Student: What surface does this minibinder cover on its target, the endolytic peptidoglycan transglycosylase RlpA?

Tutor: Its two helices lie across a surface made mostly of loops and short strands, where aromatic side chains sit among charged ones, many of them arginines. Every structure and binding outcome here comes from computation, with no experimental measurement behind it.

Student: The target sequence is MRRLAAALAIALAACSSSKKGGYYKDDGPGANPPSNLASVPDARPRTEPLHRFANRPYEVFGKKYVPLASVQPFHQRGMASWYGKRFHGQKTASGESYDMYAMSAAHPTLPIPSYARITSLRTGQQVVVRINDRGPFHANRVIDLSYAAAYRLGLIGTGSGEVEIEAIVPGARERL

The starting binder is QTQREDLGDIAGRVLAMIELAYEERLAESGDAEAVTRKLIEELRKFMALMAENLQELLEEEAQ

Structure prediction before any mutation:
């Protein structure tokens, strides 16, 4: 109930105040990144029950999204961006708190929760992330990385970069 | 965490994502009124989806 009233208020305010930006408005790096940002460990893949509601089909601005019914092999190439301080501490689609300093990502159709290896096509750098959120909902982007994951892949300065996404199926085809 | 809490968490996130999509569409469009009318339509669809999910929980509780 309160979320519905808030959504109406957001629509009215945004109609009067919206501006351009490269990625999300009023977002960016945190003021006090942890000193160990360069050594944040990869997410650890494991088998988990899928969230009941976060994996149902949905629609955003006329585009339908159908999440995968199970953790299964998946490969995708496209543009990655990242999200940071604006979203830090907010609940993700999985009900977790978004921690911009952990290895996580938002994806529109990968199972929640699940894990993926993200490879920068520019540098060949890799990170394993936990998929715990939905988005992005823009034709030009396939994944929104946490700040820490984008830092690992060298994407902070450019704001975006082309990646390859490989879903991880725990207990199969693991790489040591 | 209960199934009602799970529904609330995804509801809150979808609303946030609709806001993000709206901001991006406004940045790409010269027609703020048209983008805003589309937002209102999306919110109506979201409300219908939430009502269906909540009714499903109520029916399960009645068993």
């Amino acid at each position: 109930m309160r979320r519905l009233a808030a959504a109406l208020a957001i629509a009215l305010a945004a109609c009067s105040s919206s501006k351009k930006g490269g990625y999300y408005k009023d977002d960016g790096p945190g003021a006090n990144p942890p000193s160990n940002l360069a050594s944040v460990p990869d997410a650890r893949p494991r088998t988990e029950p899928l969230h009941r509601f976060a994996n149902r089909p949905y629609e955003v601005f006329g585009k339908k999204y159908v999440p995968l019914a199970s953790v299964q092999p998946f490969h995708q190439r496209g543009m990655a961006s990242w999200y940071g301080k604006r979203f830090h501490g907010q609940k993700t689609a999985s009900g977790e708190s978004y921690d911009m300093y952990a290895m996580s990502a938002a994806h529109p159709t990968l199972p929640i929760p699940s894990y993926a290896r993200i490879t920068s096509l520019r540098t060949g750098q890799q990170v394993v992330v936990r998929i715990n959120d939905r988005g992005p909902f823009h034709a030009n982007r396939v994944i929104d990385l946490s700040y820490a994951a984008a830092y690992r892949l060298g994407l902070i300065g450019t704001g975006s970069g082309e990646v390859e996404i490989e879903a991880i199926v725990p207990g199969a085809r693991e790489r040591l | 965490q209960t199934q009602r809490e799970d529904l609330g968490d995804i509801a809150g996130r979808v609303l946030a994502m609709i806001e993000l999509a709206y901001e991006e569409r406004l940045a790409e469009s010269g027609d703020a009124e048209a983008v805003t009318r589309k937002l209102i339509e999306e919110l109506r669809k979201f409300m219908a989806l939430m009502a269906e999910n909540l009714q499903e929980l109520l029916e399960e509780e009645a068993q």

The first round changes the binder by Glu28Trp, Leu57Phe and Glu60Trp. What happens?

Tutor: Predicted binding is reduced relative to the parent sequence, meaning the best design so far. In the parent, Glu28 hydrogen-bonds to target His138, Leu57 rests against target Phe53, and Glu60 forms a salt bridge with target Arg52. The bulkier variant cannot be placed reliably, so no single substitution takes the blame.

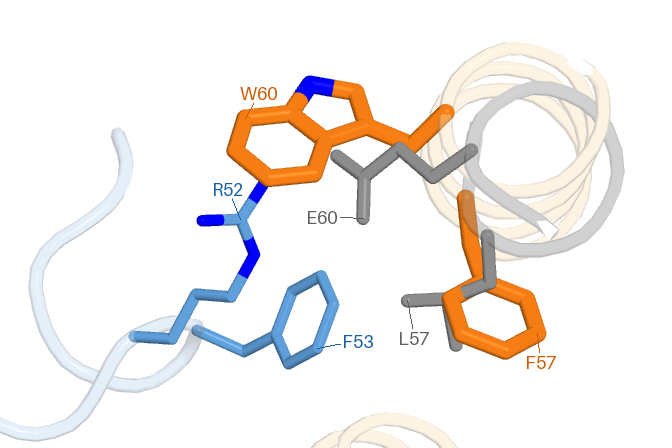
Leu57Phe and Glu60Trp are shown with target Arg52 and Phe53, with old side chains gray, new ones orange and target residues blue. In every panel, a dashed line is a polar contact in that particular model; a bond that most other predictions lack is treated as absent in the text.

Student: What about Glu19Lys, in the first helix?

Tutor: Predicted binding is essentially unchanged, so the parent stays. Glu19 only grazes target Ile10, while the lysine lies near target Arg86. Those like charges could repel, but no clear penalty appears.

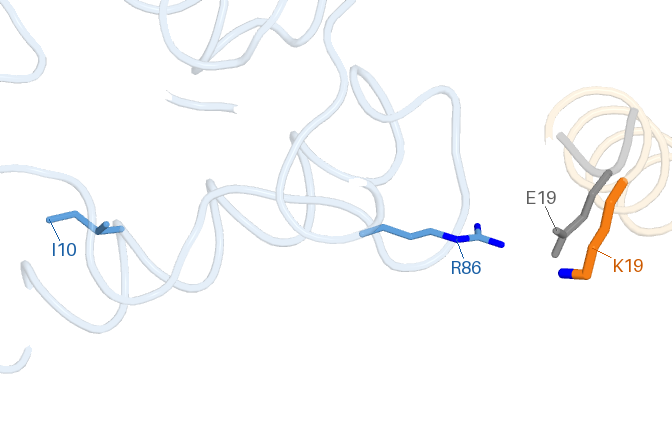
Glu19Lys is shown with target Ile10 and Arg86.

Student: How does Val14Met fare on the same helix?

Tutor: It gives a predicted gain and joins the parent sequence. Valine makes no lasting contact with the target, whereas methionine packs against target Tyr58 and Arg134. Its longer, flexible side chain probably spans a gap that valine leaves open.

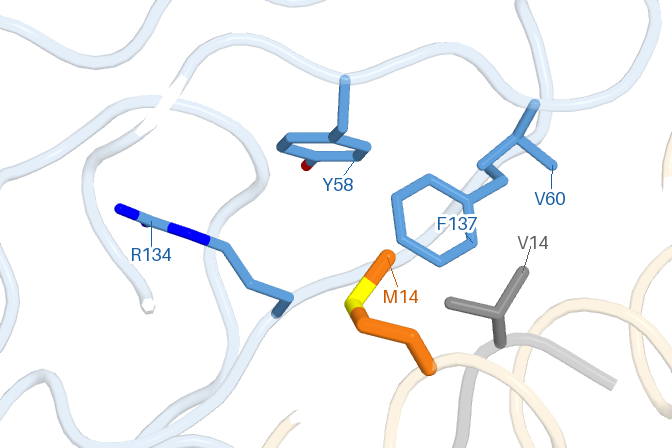
Val14Met is shown with target Tyr58, Val60, Arg134 and Phe137.

Student: And Glu60Arg, near the end of the second helix?

Tutor: It underperforms in silico. The salt bridge to target Arg52 disappears, and the new arginine finds no stable partner. Binder Leu57 also loses target Phe53, although binder Asp6 picks up target His51. An acid seems better suited to this positively charged edge of the target.

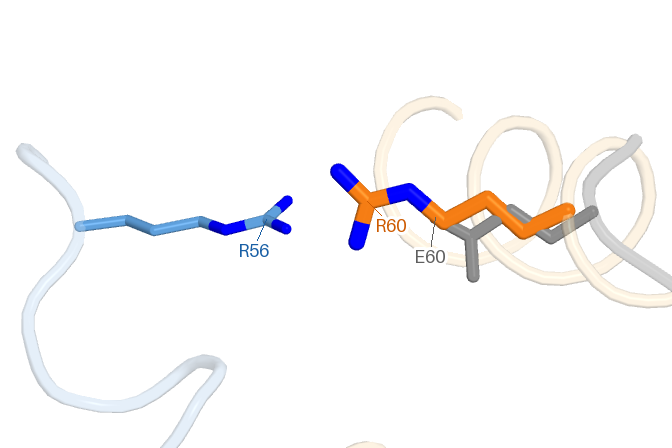
Glu60Arg is shown with target Arg56, with the old binder laid onto the new pose.

Student: What follows from combining Met17Leu, Leu26Asp and Val35Met?

Tutor: A large predicted loss. In the parent, Met17 lies against target Phe137, Leu26 has no persistent contact, and Val35 just brushes target Phe61. Disturbed packing at position 17 is plausible, but the variant has no trustworthy pose and the three effects cannot be separated.

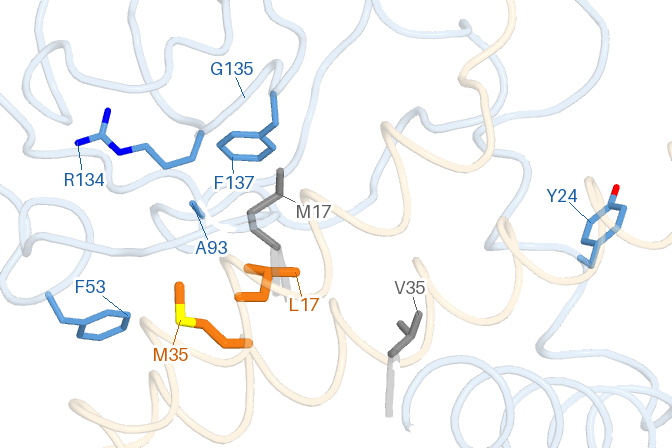
Met17Leu and Val35Met are shown with target residues including Arg134, Gly135 and Phe137.

Student: What does Asp9Glu do in the first helix?

Tutor: Predicted binding is reduced. Aspartate forms a salt bridge with target Lys91 and touches target Gly95, while glutamate keeps only the glycine contact. The charge is the same, so the extra methylene probably carries the carboxylate out of position.

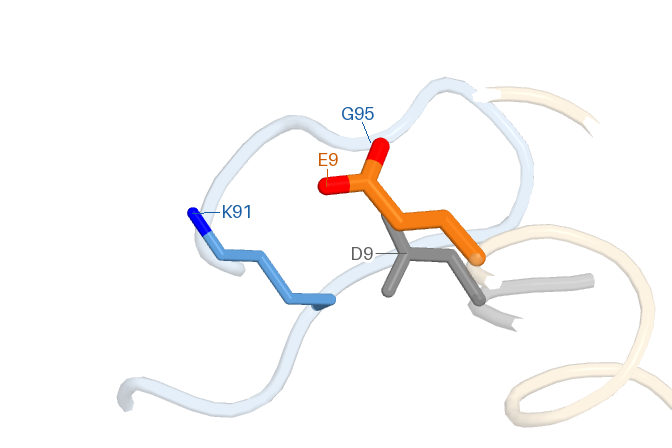
Asp9Glu is shown with target Lys91 and Gly95.

Student: The next round brings Ile18Val, Arg25Val and Ala27Glu. How does it compare?

Tutor: It underperforms by a wide margin in silico. The parent's Arg25 leans on target Phe61 and hydrogen-bonds to the backbone of target Phe137. Binder Ile18 scarcely reaches that Phe61 ring, and Ala27 has no regular partner. A valine side chain cannot make arginine's hydrogen bond, which may matter, but the variant's placement is too uncertain to tell.

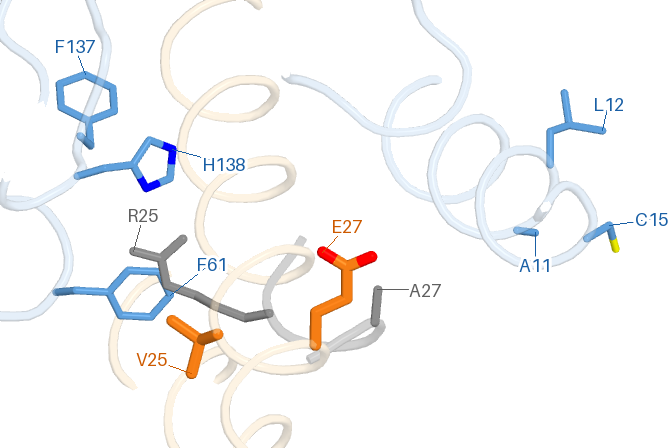
Arg25Val and Ala27Glu are shown with target residues including Phe61, Phe137 and His138.

Student: And Ile18Thr with Glu23Asp and Ser29Trp?

Tutor: Predicted binding is greatly reduced, again without a dependable pose. Beforehand, binder Ile18 skims target Phe61, Glu23 pairs with target Arg86, and Ser29, in the binder's loop, has no settled contact. The shorter aspartate might miss the arginine, though either other substitution could contribute.

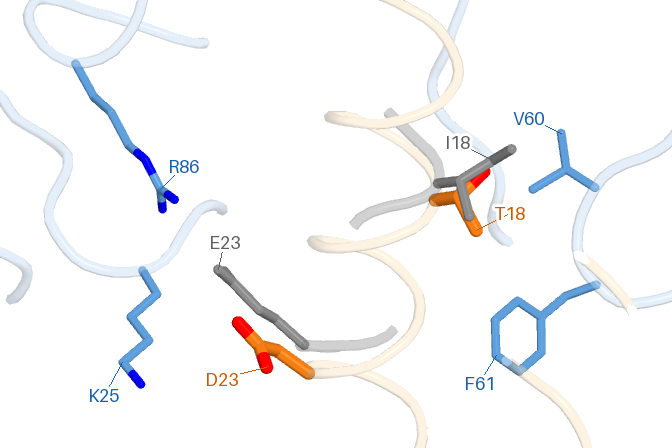
Glu23Asp and Ile18Thr are shown with target Lys25, Val60, Phe61 and Arg86.

Student: What is the result of Arg13Ala, in the first helix?

Tutor: Predicted binding is improved, and Ala13 is carried forward with Met14. Arginine packs against target Thr92, Ala93 and Asp133 and forms a salt bridge with that aspartate. Alanine keeps only the first two contacts, while binder Glu24 gains one with target Tyr24. Perhaps fitting a long side chain here costs more than its salt bridge returns, though the contacts alone do not establish that.

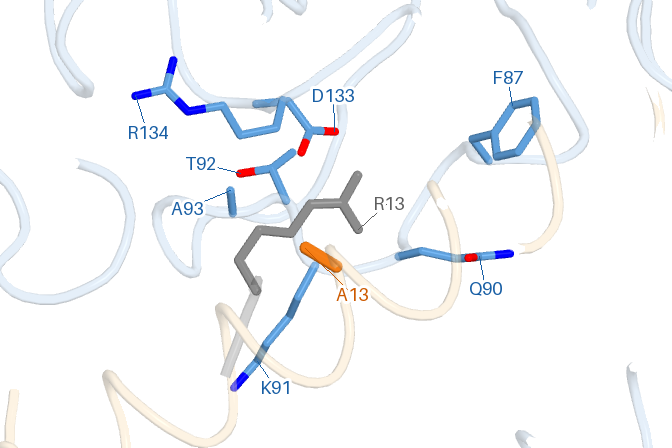
Arg13Ala is shown with target residues including Thr92, Ala93 and Asp133.

Student: How do Leu7His, Tyr22Gly and Lys38Leu perform together?

Tutor: They produce a large predicted loss. Binder positions 7 and 38 still meet target Phe53 and Phe61 respectively, but Gly22 gives up most of tyrosine's contact with the latter. Binder Arg25 and Glu42 lose hydrogen bonds to the target backbone at Phe137 and Gly62, although Glu42 also moves away from the like charge of target Glu59. Glycine may loosen the helix, but its effect is not isolated.

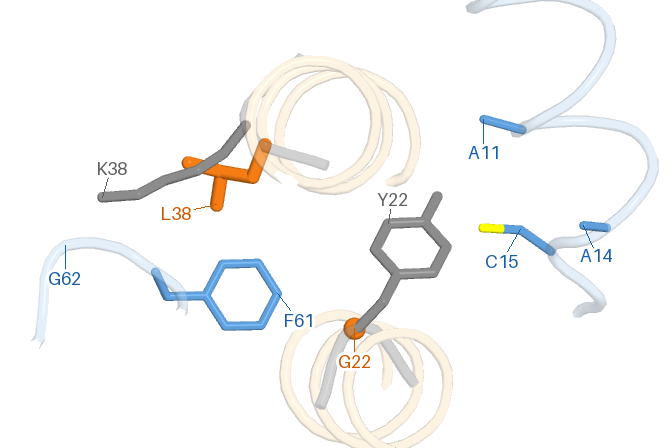
Lys38Leu and Tyr22Gly are shown with target residues including Phe61 and Gly62.

Student: What happens with Met14Gln?

Tutor: The variant underperforms in silico. Methionine packs against target Tyr58 and Arg134, whereas glutamine hardly reaches the tyrosine. Binder Ala13 also loses target Thr92, and binder Glu24 loses target Tyr24. Since both short valine and polar glutamine trail methionine, this site appears to favor length and hydrophobicity together.

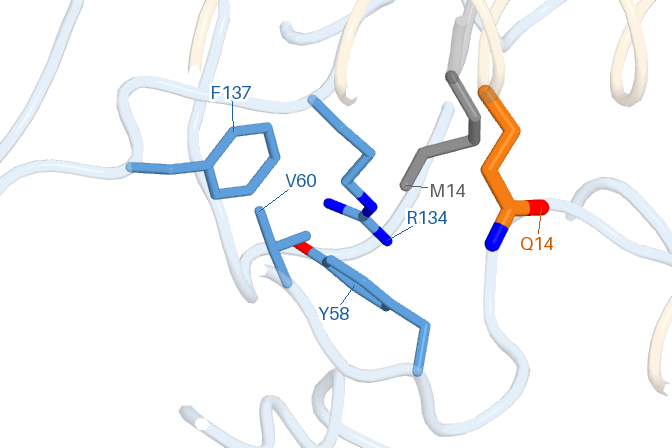
Met14Gln is shown with target Tyr58, Val60, Arg134 and Phe137.

Student: And Lys38Gln, in the second helix?

Tutor: There is no clear predicted gain or loss, and Lys38 stays. Both side chains lie against target Phe61, suggesting that the charge matters little. Binder Arg25 loses its hydrogen bond to the backbone of target Phe137 without evident cost, which cautions against blaming that bond for earlier losses.

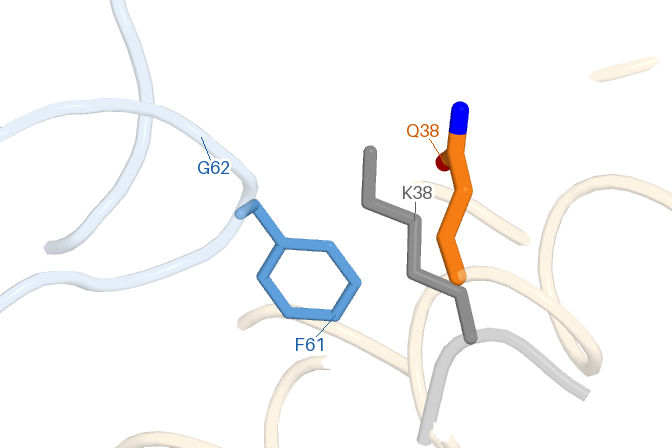
Lys38Gln is shown with target Phe61 and Gly62.

Student: How does Glu19Gln compare?

Tutor: It is about level in silico and is not kept. In the current parent, Glu19 forms a salt bridge with target Arg86, while glutamine rests on target Ile10 instead. Acidic, basic and neutral residues all fare similarly here, so that bridge probably adds little.

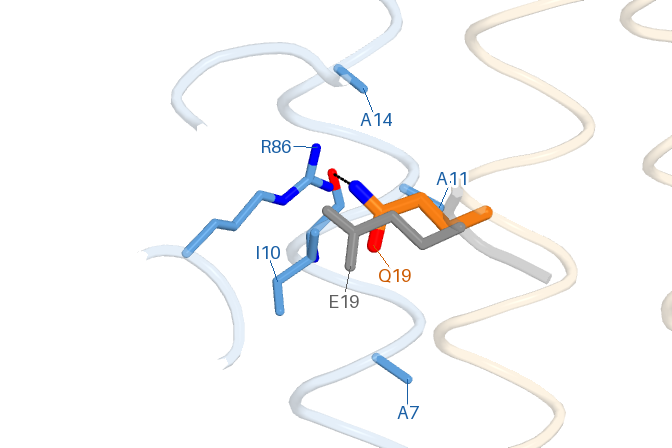
Glu19Gln is shown with target residues including Ile10 and Arg86.

Student: What about a round with Leu7Tyr, Asp9Glu and Ala13Ser?

Tutor: Predicted binding is sharply reduced, and no reliable complex emerges. The parent uses Leu7 against target Phe53, Asp9 against target Lys91 and Gly95, and Ala13 against target Thr92 and Ala93. Asp9Glu is unfavorable alone in an earlier parent and may account for part of this, but the shares of the other two are unknown.

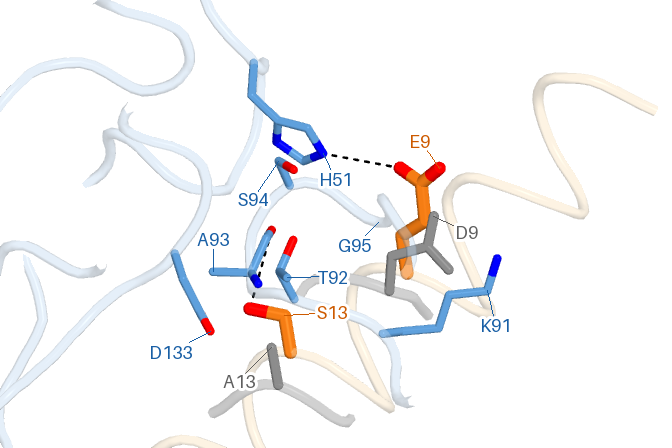
Ala13Ser and Asp9Glu are shown with target residues including Lys91, Thr92, Ala93 and Gly95.

Student: What does Ile10Tyr do in the first helix?

Tutor: It brings a large predicted gain and enters the parent sequence. Isoleucine contacts target His51, Phe53, Ala54 and Ala93, and tyrosine keeps all but the histidine. No new partner explains the improvement, but a broad aromatic ring may fill the space between these target loops more fully.

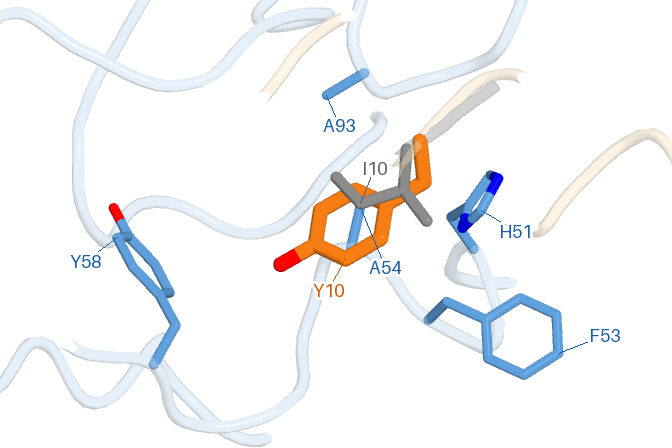
Ile10Tyr is shown with target His51, Phe53, Ala54, Tyr58 and Ala93.

Student: And Asp6Val, Leu39Tyr and Leu57Val together?

Tutor: The combination outperforms the parent in silico, so all three are carried forward. Binder Asp6 touches target Phe53, and valine adds target His51. Binder position 39 keeps target Phe61 but loses target Ala11, while position 57 stays on target Phe53. Elsewhere, binder Tyr10 gains target His51, and binder Gln3 stops packing against target Arg52. A nonpolar residue at position 6 may suit its aromatic neighbors, but the credit belongs to the set.

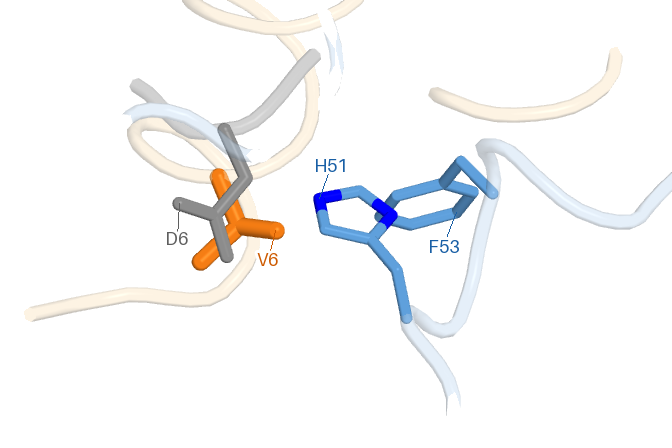
Asp6Val is shown with target His51 and Phe53.

Student: How do Glu24Ile, Glu33Phe and Glu56Gln fare?

Tutor: The predicted loss is large. Binder Glu24 hydrogen-bonds to target Tyr23, touches target His138 and pairs with target Arg141, whereas isoleucine merely packs against the first two. Binder Glu56 bridges to target Arg52 and Arg56, but glutamine offers only a hydrogen bond to the latter. Position 33 has no stable contact either way, and binder Leu49 loses target Tyr58. The missing salt bridges are a likely cause, though neither acid is tested alone.

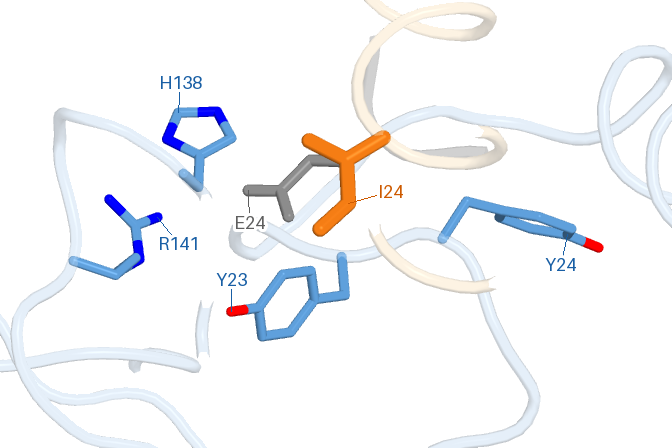
Glu24Ile is shown with target Tyr23, Tyr24, His138 and Arg141.

Student: What is the effect of Tyr10Phe?

Tutor: Predicted binding is about unchanged, so Tyr10 remains. Both rings contact target His51, Phe53, Ala54 and Ala93, although with phenylalanine binder Met14 loses target Phe137 and binder Met17 loses target Arg134. The advantage over isoleucine therefore seems to come from the ring, with little help from the hydroxyl.

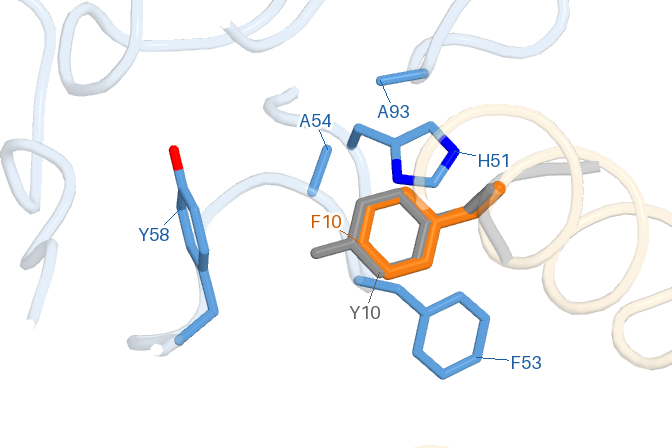
Tyr10Phe is shown with target His51, Phe53, Ala54, Tyr58 and Ala93.

Student: And Ile18Met, in the first helix?

Tutor: It roughly matches the parent in silico and is not adopted. Either residue sits against target Val60, while binder Met14 loses target Phe137 in the variant. The longer side chain finds no additional partner here.

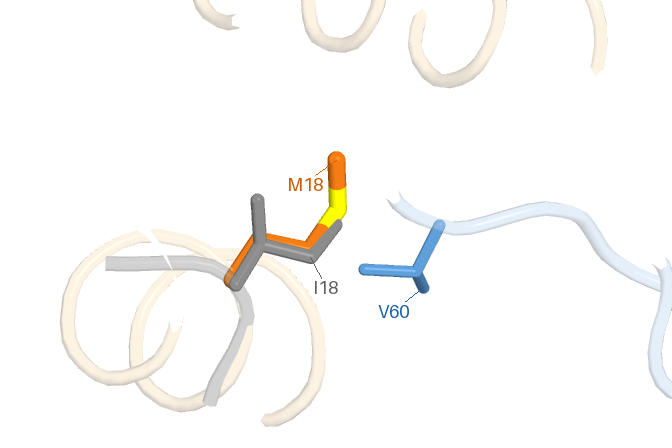
Ile18Met is shown with target Val60.

Student: Which design ranks highest overall?

Tutor: The one carrying Asp6Val, Ile10Tyr, Arg13Ala, Val14Met, Leu39Tyr and Leu57Val. It shows a large predicted gain over the start, and its interface is modelled with confidence.

Its sequence is QTQREVLGDYAGAMLAMIELAYEERLAESGDAEAVTRKYIEELRKFMALMAENLQEVLEEEAQ

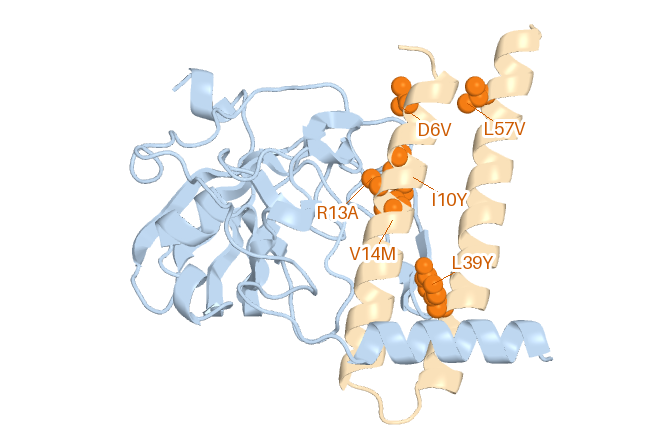
The final complex is shown with the target pale blue, the binder pale orange and side chains that differ from the start as orange spheres.

Student: What does this target want from a binder?

Tutor: The clearest preferences lie along the binder's first helix. The predictions favor an aromatic ring at position 10, against target Phe53, Ala54 and Ala93, and a long hydrophobic side chain at 14, reaching target Tyr58 and Arg134. They also favor small alanine over arginine at 13, and aspartate over glutamate at 9, opposite target Lys91.

Around that center, the best model covers target Phe53 with binder Val6, Leu7 and Val57, target Phe137 with Met17, and target Phe61 with residues including Tyr22, Arg25 and Tyr39. Binder glutamates at 23, 24, 56 and 60 meet the target's arginines. Of these surrounding positions, only 60 is tested alone, so the case for the others is less certain.

Binder positions 18, 19 and 38 tolerate the single substitutions tried. Elsewhere, the predictions argue against a short or polar residue at 14 and a positive charge at 60, and more tentatively against removing the other arginine-facing acids or stripping side chains away from target Phe61.